# A nanobody against a TIGR02301 family protein

Our target is a TIGR02301 family protein from Hyphomicrobiales: MAFWLGILPPALSAQDAPYEGKMLRIAEVLGSLHYLRNLCGETSNEWRERMDAIIAAEKPDEAERLRLVSSFNHGYRAFSDNYVRCTPSALAAIDRYMKEGESLSNELISRYGN

Our starting binder is this nanobody: QVQLVETGGGLVQPGGSLRLSCTASGFTLSNYIMNWVRQAPGKGLEWLSLIGSFGSETSYADSVKGRFTISRDNAKNTLYLQMNSLQPDDTAVYFCARSRDEYISRGLTGLAHWGQGTQVTVSS

The two are predicted to dock like this:
Amino acid sequence: MAFWLGILPPALSAQDAPYEGKMLRIAEVLGSLHYLRNLCGETSNEWRERMDAIIAAEKPDEAERLRLVSSFNHGYRAFSDNYVRCTPSALAAIDRYMKEGESLSNELISRYGN
Amino acid sequence: QVQLVETGGGLVQPGGSLRLSCTASGFTLSNYIMNWVRQAPGKGLEWLSLIGSFGSETSYADSVKGRFTISRDNAKNTLYLQMNSLQPDDTAVYFCARSRDEYISRGLTGLAHWGQGTQVTVSS
């Protein structure tokens, strides 16, 4: 219960449309990485666990939280439907998404964590 | 208290069909990713299928794809597995299980709560 601590509710933060779009893209990228990393032999929940860190930091309302979860699952399904083996194409996708995810995450942390 | 209770198992002939039910209590089933898993005699656990917490997102192991269909009835807080074209190697104890969280992940490592299982025997 943090209703009297002077912290603005996440819904006021979520009114920033450029921020919401970047958050949804991060969630999608994390979902794709979660599948592709496990496909290519790196058994890890690291990318899925970054969703917990984002939720803890942003404290989105229920509707925004569900959109973030849905975006993660969309990103996962985008590759799980068509990528059944770890190919050079899958490895290249991992590299690109890791760079995109790091860039977007750093941008948002810098904007809100500082 | 989270509870999952499977029903609908039994003896069926090869080529037959069976529908399993998994009734949830202590939580709202539609808020979670739900799974079916089986264990054949003398073998390890095999993940079979999941259904997402929103929409109709489903995923299947290759061993059952095209023969098994996962579904749910949110009003009854019940998960289903329709099993068609059953063969003797489908003989197993079938479990429903709730995913640890709302993030989709195939396989066994993301499962947190399990039912006690229902026996399915496919035999002439």

The site is a helical surface of the target, where hydrophobic residues such as Met51, Val69 and Phe72 lie among polar and charged ones, including Arg48, Arg65 and Asn73. The nanobody starts out touching it through CDR3 and CDR2. Numbering runs sequentially along each chain, without an antibody scheme.

Every complex here is a computed model, and every binding outcome is a prediction rather than a measurement. We compare each mutant with the parent sequence, meaning the best design so far.

## The CDR3 loop against the helices

We begin with F54L and Y103H. In CDR2, Phe54 rests on the target's Leu66, while Tyr103 in CDR3 lies against the target's Arg48, Met51, Val69 and Phe72. The mutant ranks far worse, and it cannot be placed reliably on the target. Both mutations remove hydrophobic surface, a plausible cost, but we cannot separate their effects.

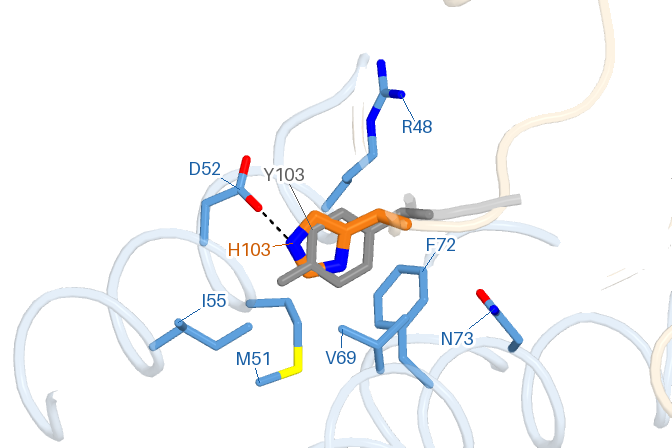
Y103H, with the old side chain in gray, the new one in orange, and target residues including Arg48, Met51 and Phe72 in blue. Each close-up shows one of several predicted models, with close polar atoms joined by dashes; the text goes by what most predictions agree on, which may be fewer bonds.

Now consider I104A. The binder's Ile104 touches the target's Asn73, Tyr76 and Arg77, with a backbone hydrogen bond to Asn73. This mutation is expected to enhance affinity, and it enters the parent sequence. Alanine gives up Arg77 but keeps the rest. The nanobody shifts, bringing its Asn31, Ile33 and Leu50 against the target, while its Asp101 and Ser105 each give up a contact. A smaller side chain may let the loop settle more comfortably.

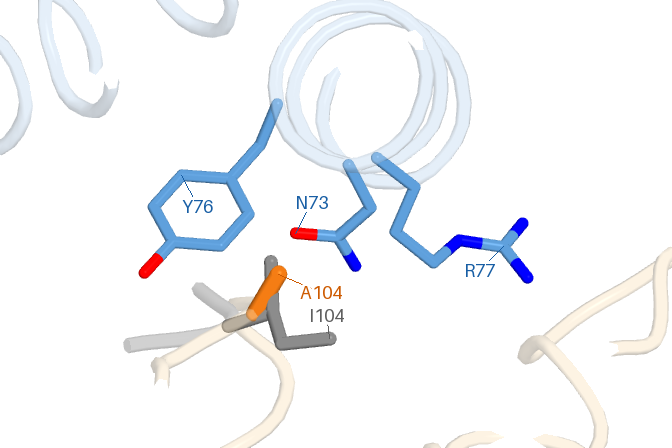
I104A beside the target's Asn73, Tyr76 and Arg77.

Next come Y103F and R106F. In the shifted pose, the binder's Tyr103 also hydrogen-bonds to the target's Asp52, and its Arg106 hydrogen-bonds to the target's Tyr35 and Tyr76. Computed binding goes up, so we carry both forward. Phe103 loses the Asp52 bond but adds the target's Ile55 to its packing, while Phe106 meets the target's Tyr35, Asn38 and Leu39. The binder's Ser105 takes over the backbone bond to Tyr76. Added nonpolar contact may explain the gain, which belongs to the pair.

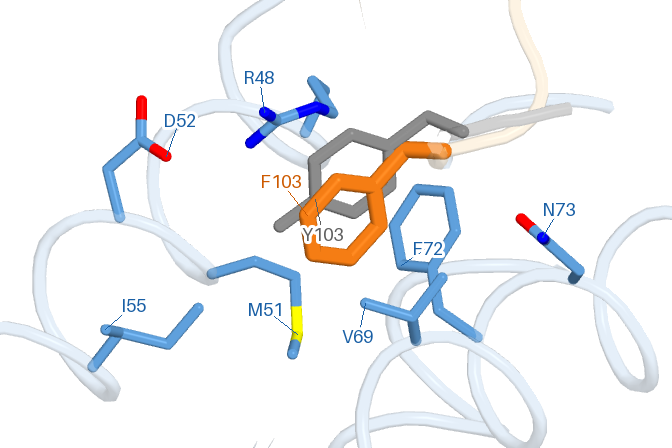
Y103F among target residues including Met51, Asp52, Ile55 and Phe72.

What about F106H, replacing the ring that now sits on the target's Tyr35, Asn38 and Leu39? The predicted effect is negative, and the parent sequence stays. Histidine keeps Tyr35 and hydrogen-bonds to the target's Tyr76, but leaves Asn38 and Leu39. Elsewhere, the binder's Phe103 loses the target's Ile55, and its Glu102 approaches the target's like-charged Glu62. The new bonds apparently do not cover those costs.

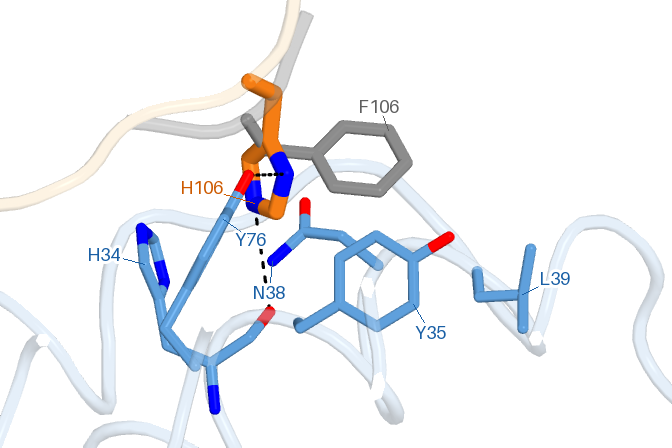
F106H with the target's His34, Tyr35, Asn38, Leu39 and Tyr76.

The next mutant combines S99G with F106H. Ser99, in CDR3, has no lasting target contact, and Phe106 again starts on the target's Tyr35, Asn38 and Leu39. Together they are predicted to stabilize the complex, and both join the parent sequence. His106 now hydrogen-bonds to the target's His34 and Tyr76 and touches Asn38, while Gly99 makes no lasting contact either.

Notice that only S99G separates this mutant from the previous one, so glycine helps when histidine is present. Perhaps its flexible backbone lets the loop present that histidine differently.

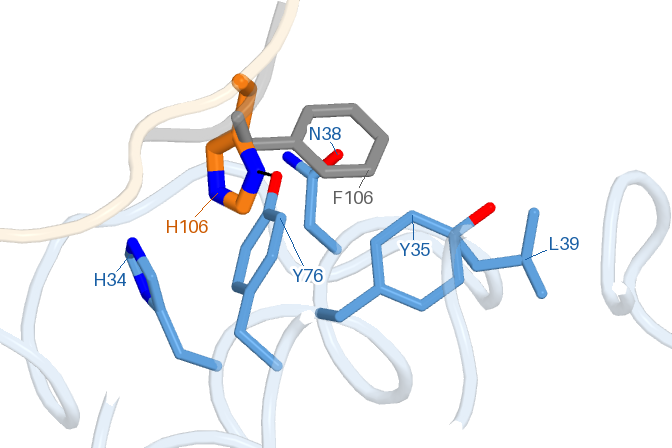
F106H, from the mutant that includes S99G, near the target's His34, Asn38 and Tyr76.

## CDR1, CDR2 and the acidic residues of CDR3

We turn to I33Q in CDR1 and L50W in CDR2. Ile33 only grazes the target's Asn73, as Leu50 does the target's Arg77. Computed binding goes down sharply. Gln33 does gain a hydrogen bond to Asn73, and Trp50 lies against Arg77, but the binder's His106 loses the target's His34 and Asn38. New contacts in one place may come at the expense of CDR3's fit.

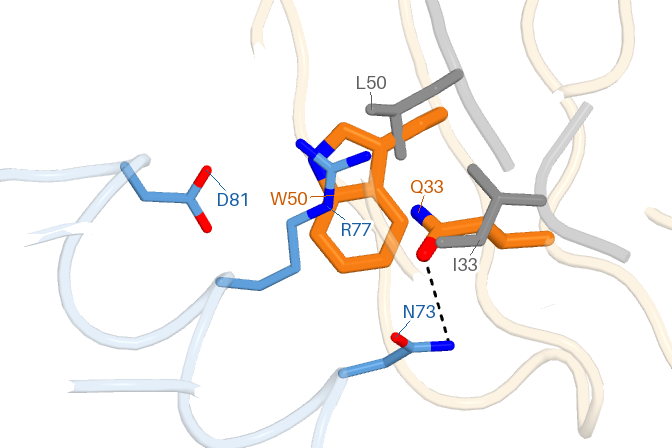
I33Q and L50W facing the target's Asn73, Arg77 and Asp81.

Take E57D and D101W. Glu57 in CDR2 brushes the target's Arg77, and Asp101 in CDR3 forms a salt bridge with the target's Arg48. The pair is predicted to destabilize the complex greatly, and no dependable pose emerges. Tryptophan cannot form that salt bridge, which makes it a suspect, although the shorter acid at 57 could contribute.

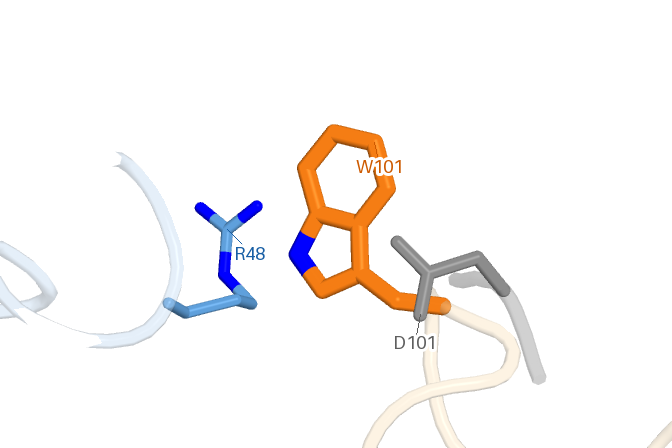
D101W next to the target's Arg48.

F54T changes only the CDR2 ring that leans on the target's Leu66. Predicted affinity is about the same, and we keep the parent sequence. Threonine makes no lasting contact, while the binder's Glu57 settles against the target's Arg77. The Leu66 contact therefore seems either modest in value or easily compensated.

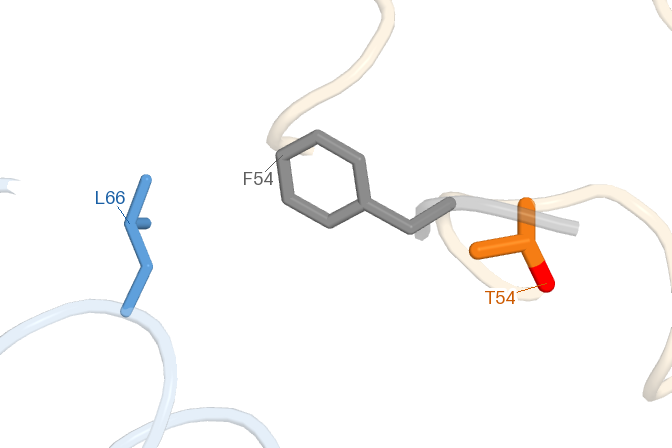
F54T beside the target's Leu66.

Now we pair S56V with E102L. Ser56 in CDR2 has no regular partner. The binder's Glu102 sits near the target's Glu62, forms a salt bridge with Arg65 and makes a backbone hydrogen bond to Asn73. This mutant ranks far worse, with no trustworthy placement to inspect. Losing the salt bridge may outweigh any relief from repulsion, but Val56 could share the blame.

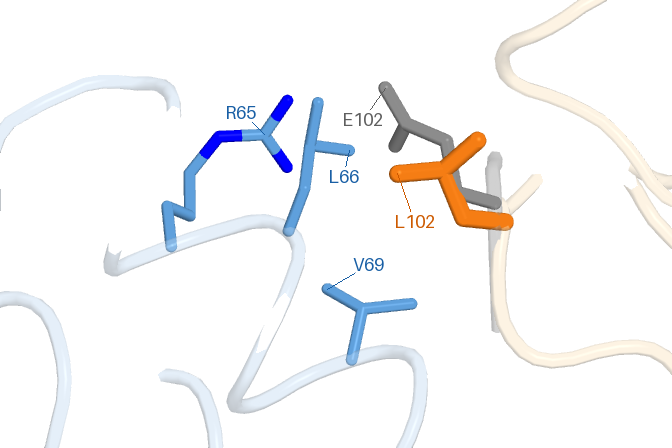
E102L laid onto the parent sequence's pose, with the target's Arg65, Leu66 and Val69.

S53N alters another CDR2 serine without a lasting target contact. The predicted effect is strongly negative. Asparagine finds no partner either; the binder's Glu57 gains contact with the target's Arg77, and its His106 loses a hydrogen bond to the target's Tyr76. These small changes do not readily explain so large a drop.

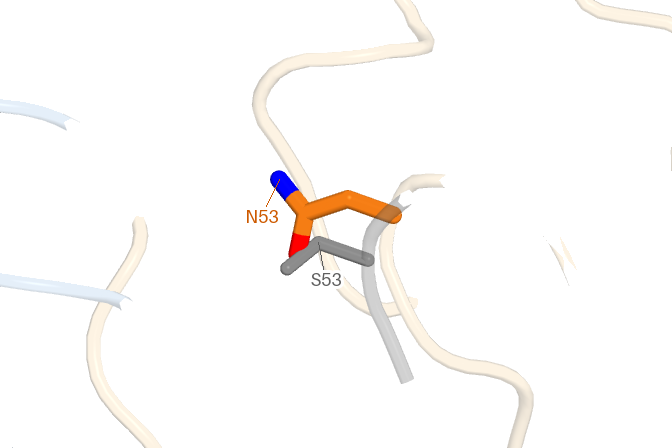
S53N, with no target residue close enough to be drawn.

With D101E, the binder's acid that pairs with the target's Arg48 grows by one methylene group. This is expected to reduce affinity severely, and the model cannot settle on a pose. Since the charge is unchanged, we can infer that aspartate's reach, or its influence on loop shape, matters.

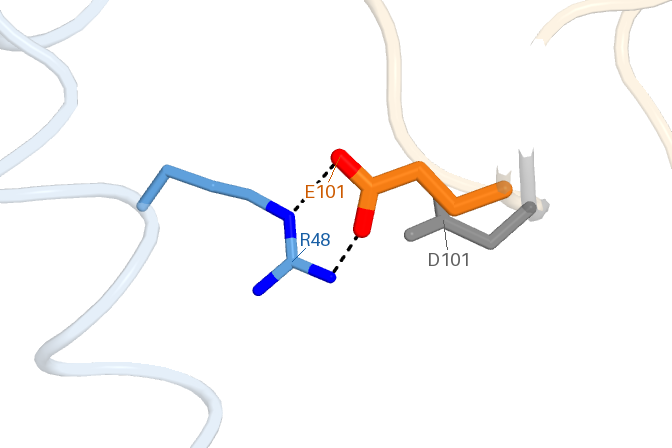
D101E alongside the target's Arg48.

## The hydrophobic patch and the surface around Tyr76

F103Y restores the hydroxyl to the binder's ring that contacts the target's Arg48, Met51, Val69 and Phe72. The mutant ranks worse. Tyrosine loses Met51, the binder's Ser105 loses its backbone bond to the target's Tyr76, and its His106 leaves the target's His34. Accommodating a polar tip in this largely nonpolar patch may disturb the rest of the loop.

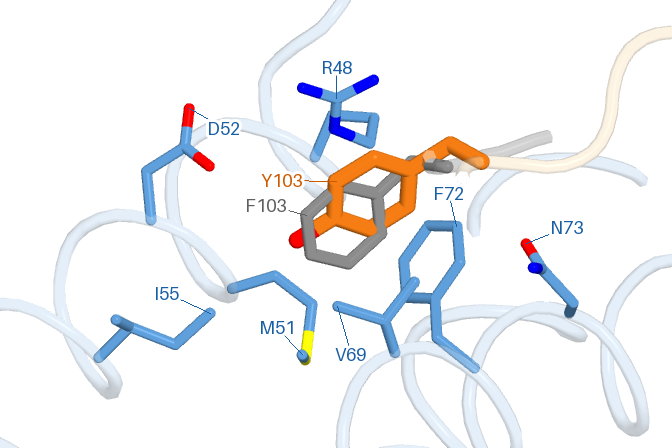
F103Y among target residues including Arg48, Met51, Val69 and Phe72.

Consider D101G with F103L, changing both the binder's salt bridge to the target's Arg48 and its ring in that patch. Computed binding falls a long way. Leucine reaches the same residues as phenylalanine, but Gly101 hardly meets Arg48, and the binder's His106 loses its bond to the target's His34. The missing salt bridge is a likely contributor, though leucine's share is unknown.

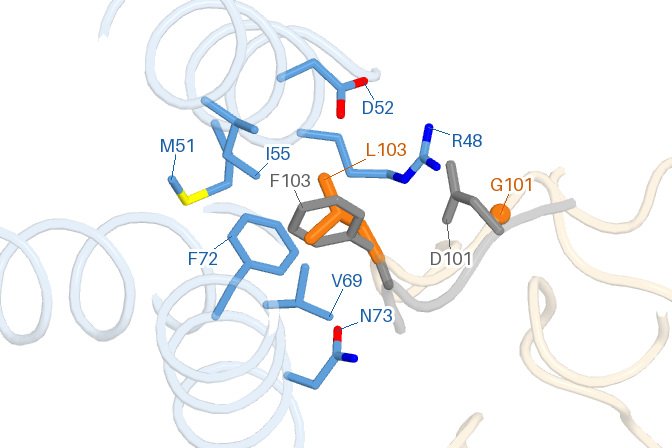
F103L and D101G with target residues including Arg48, Met51 and Phe72.

F103W puts a larger ring where the binder's phenylalanine meets the target's Arg48, Met51, Val69 and Phe72. It is predicted to destabilize the complex. Tryptophan keeps those contacts and adds the target's Ile55, yet the binder's Asp101 loses its salt bridge to Arg48. The extra bulk may crowd that neighboring pair.

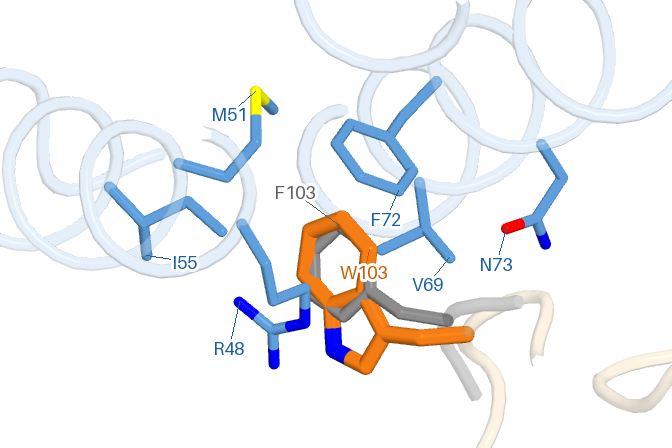
F103W near target residues including Arg48, Ile55 and Phe72.

Next are G52Q and H106T. Gly52 in CDR2 skims the target's Arg77, while the binder's His106 bonds to the target's His34 and Tyr76 and touches Asn38. The predicted effect is negative. Gln52 now rests against Arg77, but Thr106 holds only Tyr76. Threonine may be too short to span the same surface, although neither mutation is tested alone.

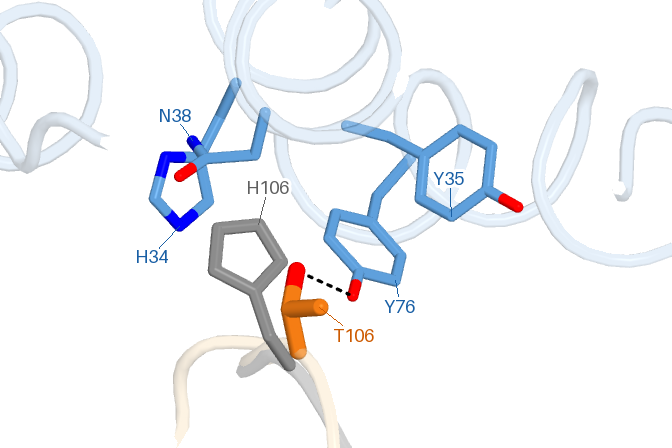
H106T with the target's His34, Tyr35, Asn38 and Tyr76.

A104Y replaces the binder's alanine that lies against the target's Asn73 and Tyr76. We see a large drop in computed binding. Tyrosine reaches the target's Arg77 and adds a backbone bond to His34, but the pose shifts, and the binder's Ser105 and His106 lose bonds to the target's Tyr76 and His34, respectively. As with isoleucine, bulk here seems to hinder the loop's seating.

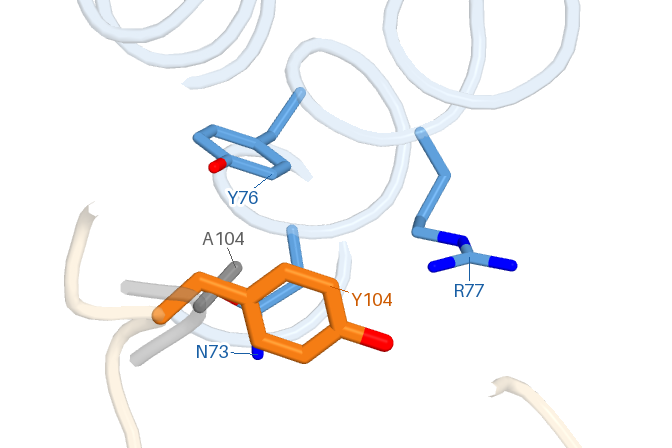
A104Y against the target's Asn73, Tyr76 and Arg77.

Now take E102L with A104V. The binder's Glu102 pairs with the target's Arg65, and its Ala104 touches the target's Asn73 and Tyr76. The combination is expected to reduce affinity greatly. Leu102 keeps only its backbone bond to Asn73, and Val104 scarcely reaches that residue. The pose shifts, and the binder's Ser105 and His106 again lose hydrogen bonds. Lost charge, a branched side chain at 104, or both could be responsible.

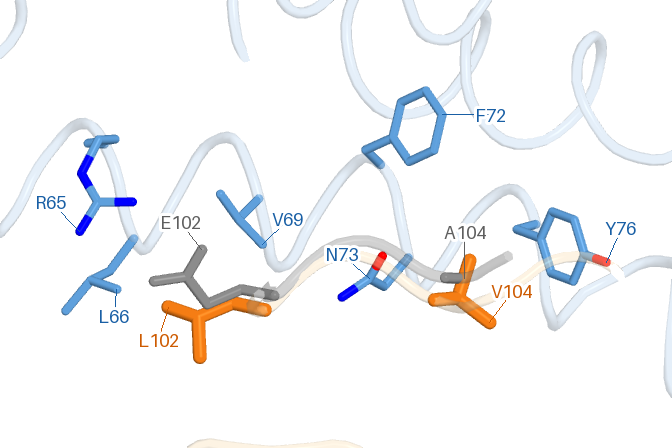
E102L and A104V with target residues including Arg65, Asn73 and Tyr76.

## The whole interface

The best design carries S99G, Y103F, I104A and R106H, all in CDR3: QVQLVETGGGLVQPGGSLRLSCTASGFTLSNYIMNWVRQAPGKGLEWLSLIGSFGSETSYADSVKGRFTISRDNAKNTLYLQMNSLQPDDTAVYFCARGRDEFASHGLTGLAHWGQGTQVTVSS

It ranks far better than the starting nanobody, and its predicted interface is moderately confident.

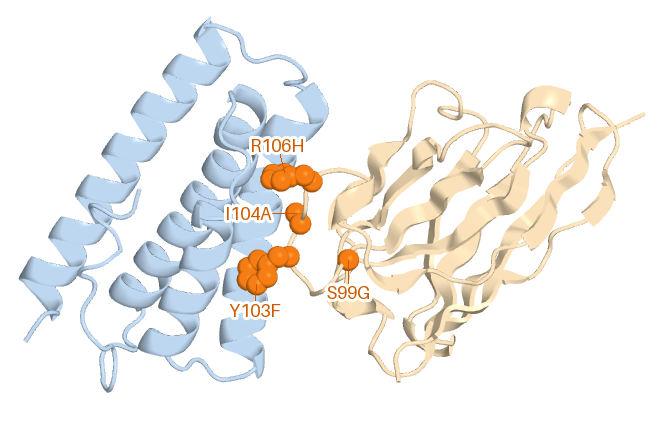
The whole final complex, with the target in pale blue, the binder in pale orange, and side chains that differ from the start as orange spheres.

So what does this target want? The predictions favor an interface carried by binder positions 101 to 106. They favor aspartate at 101, facing the target's Arg48, and phenylalanine at 103, on the target's Met51, Val69 and Phe72. Glutamate at 102, facing the target's Arg65, seems worth keeping, though it is only ever changed alongside another residue. Position 104 does best with a small alanine. Histidine at 106, accompanied by glycine at 99, links the target's His34 and Tyr76, while the binder's Ser105 adds a backbone bond.

The predictions disfavor a longer acid at 101, a hydroxyl or larger ring at 103, and bulk at 104. In CDR2, they tolerate threonine at 54 but strongly disfavor asparagine at 53. Throughout, they argue against adding a contact at the cost of CDR3's salt bridges or the hydrogen bonds of its histidine.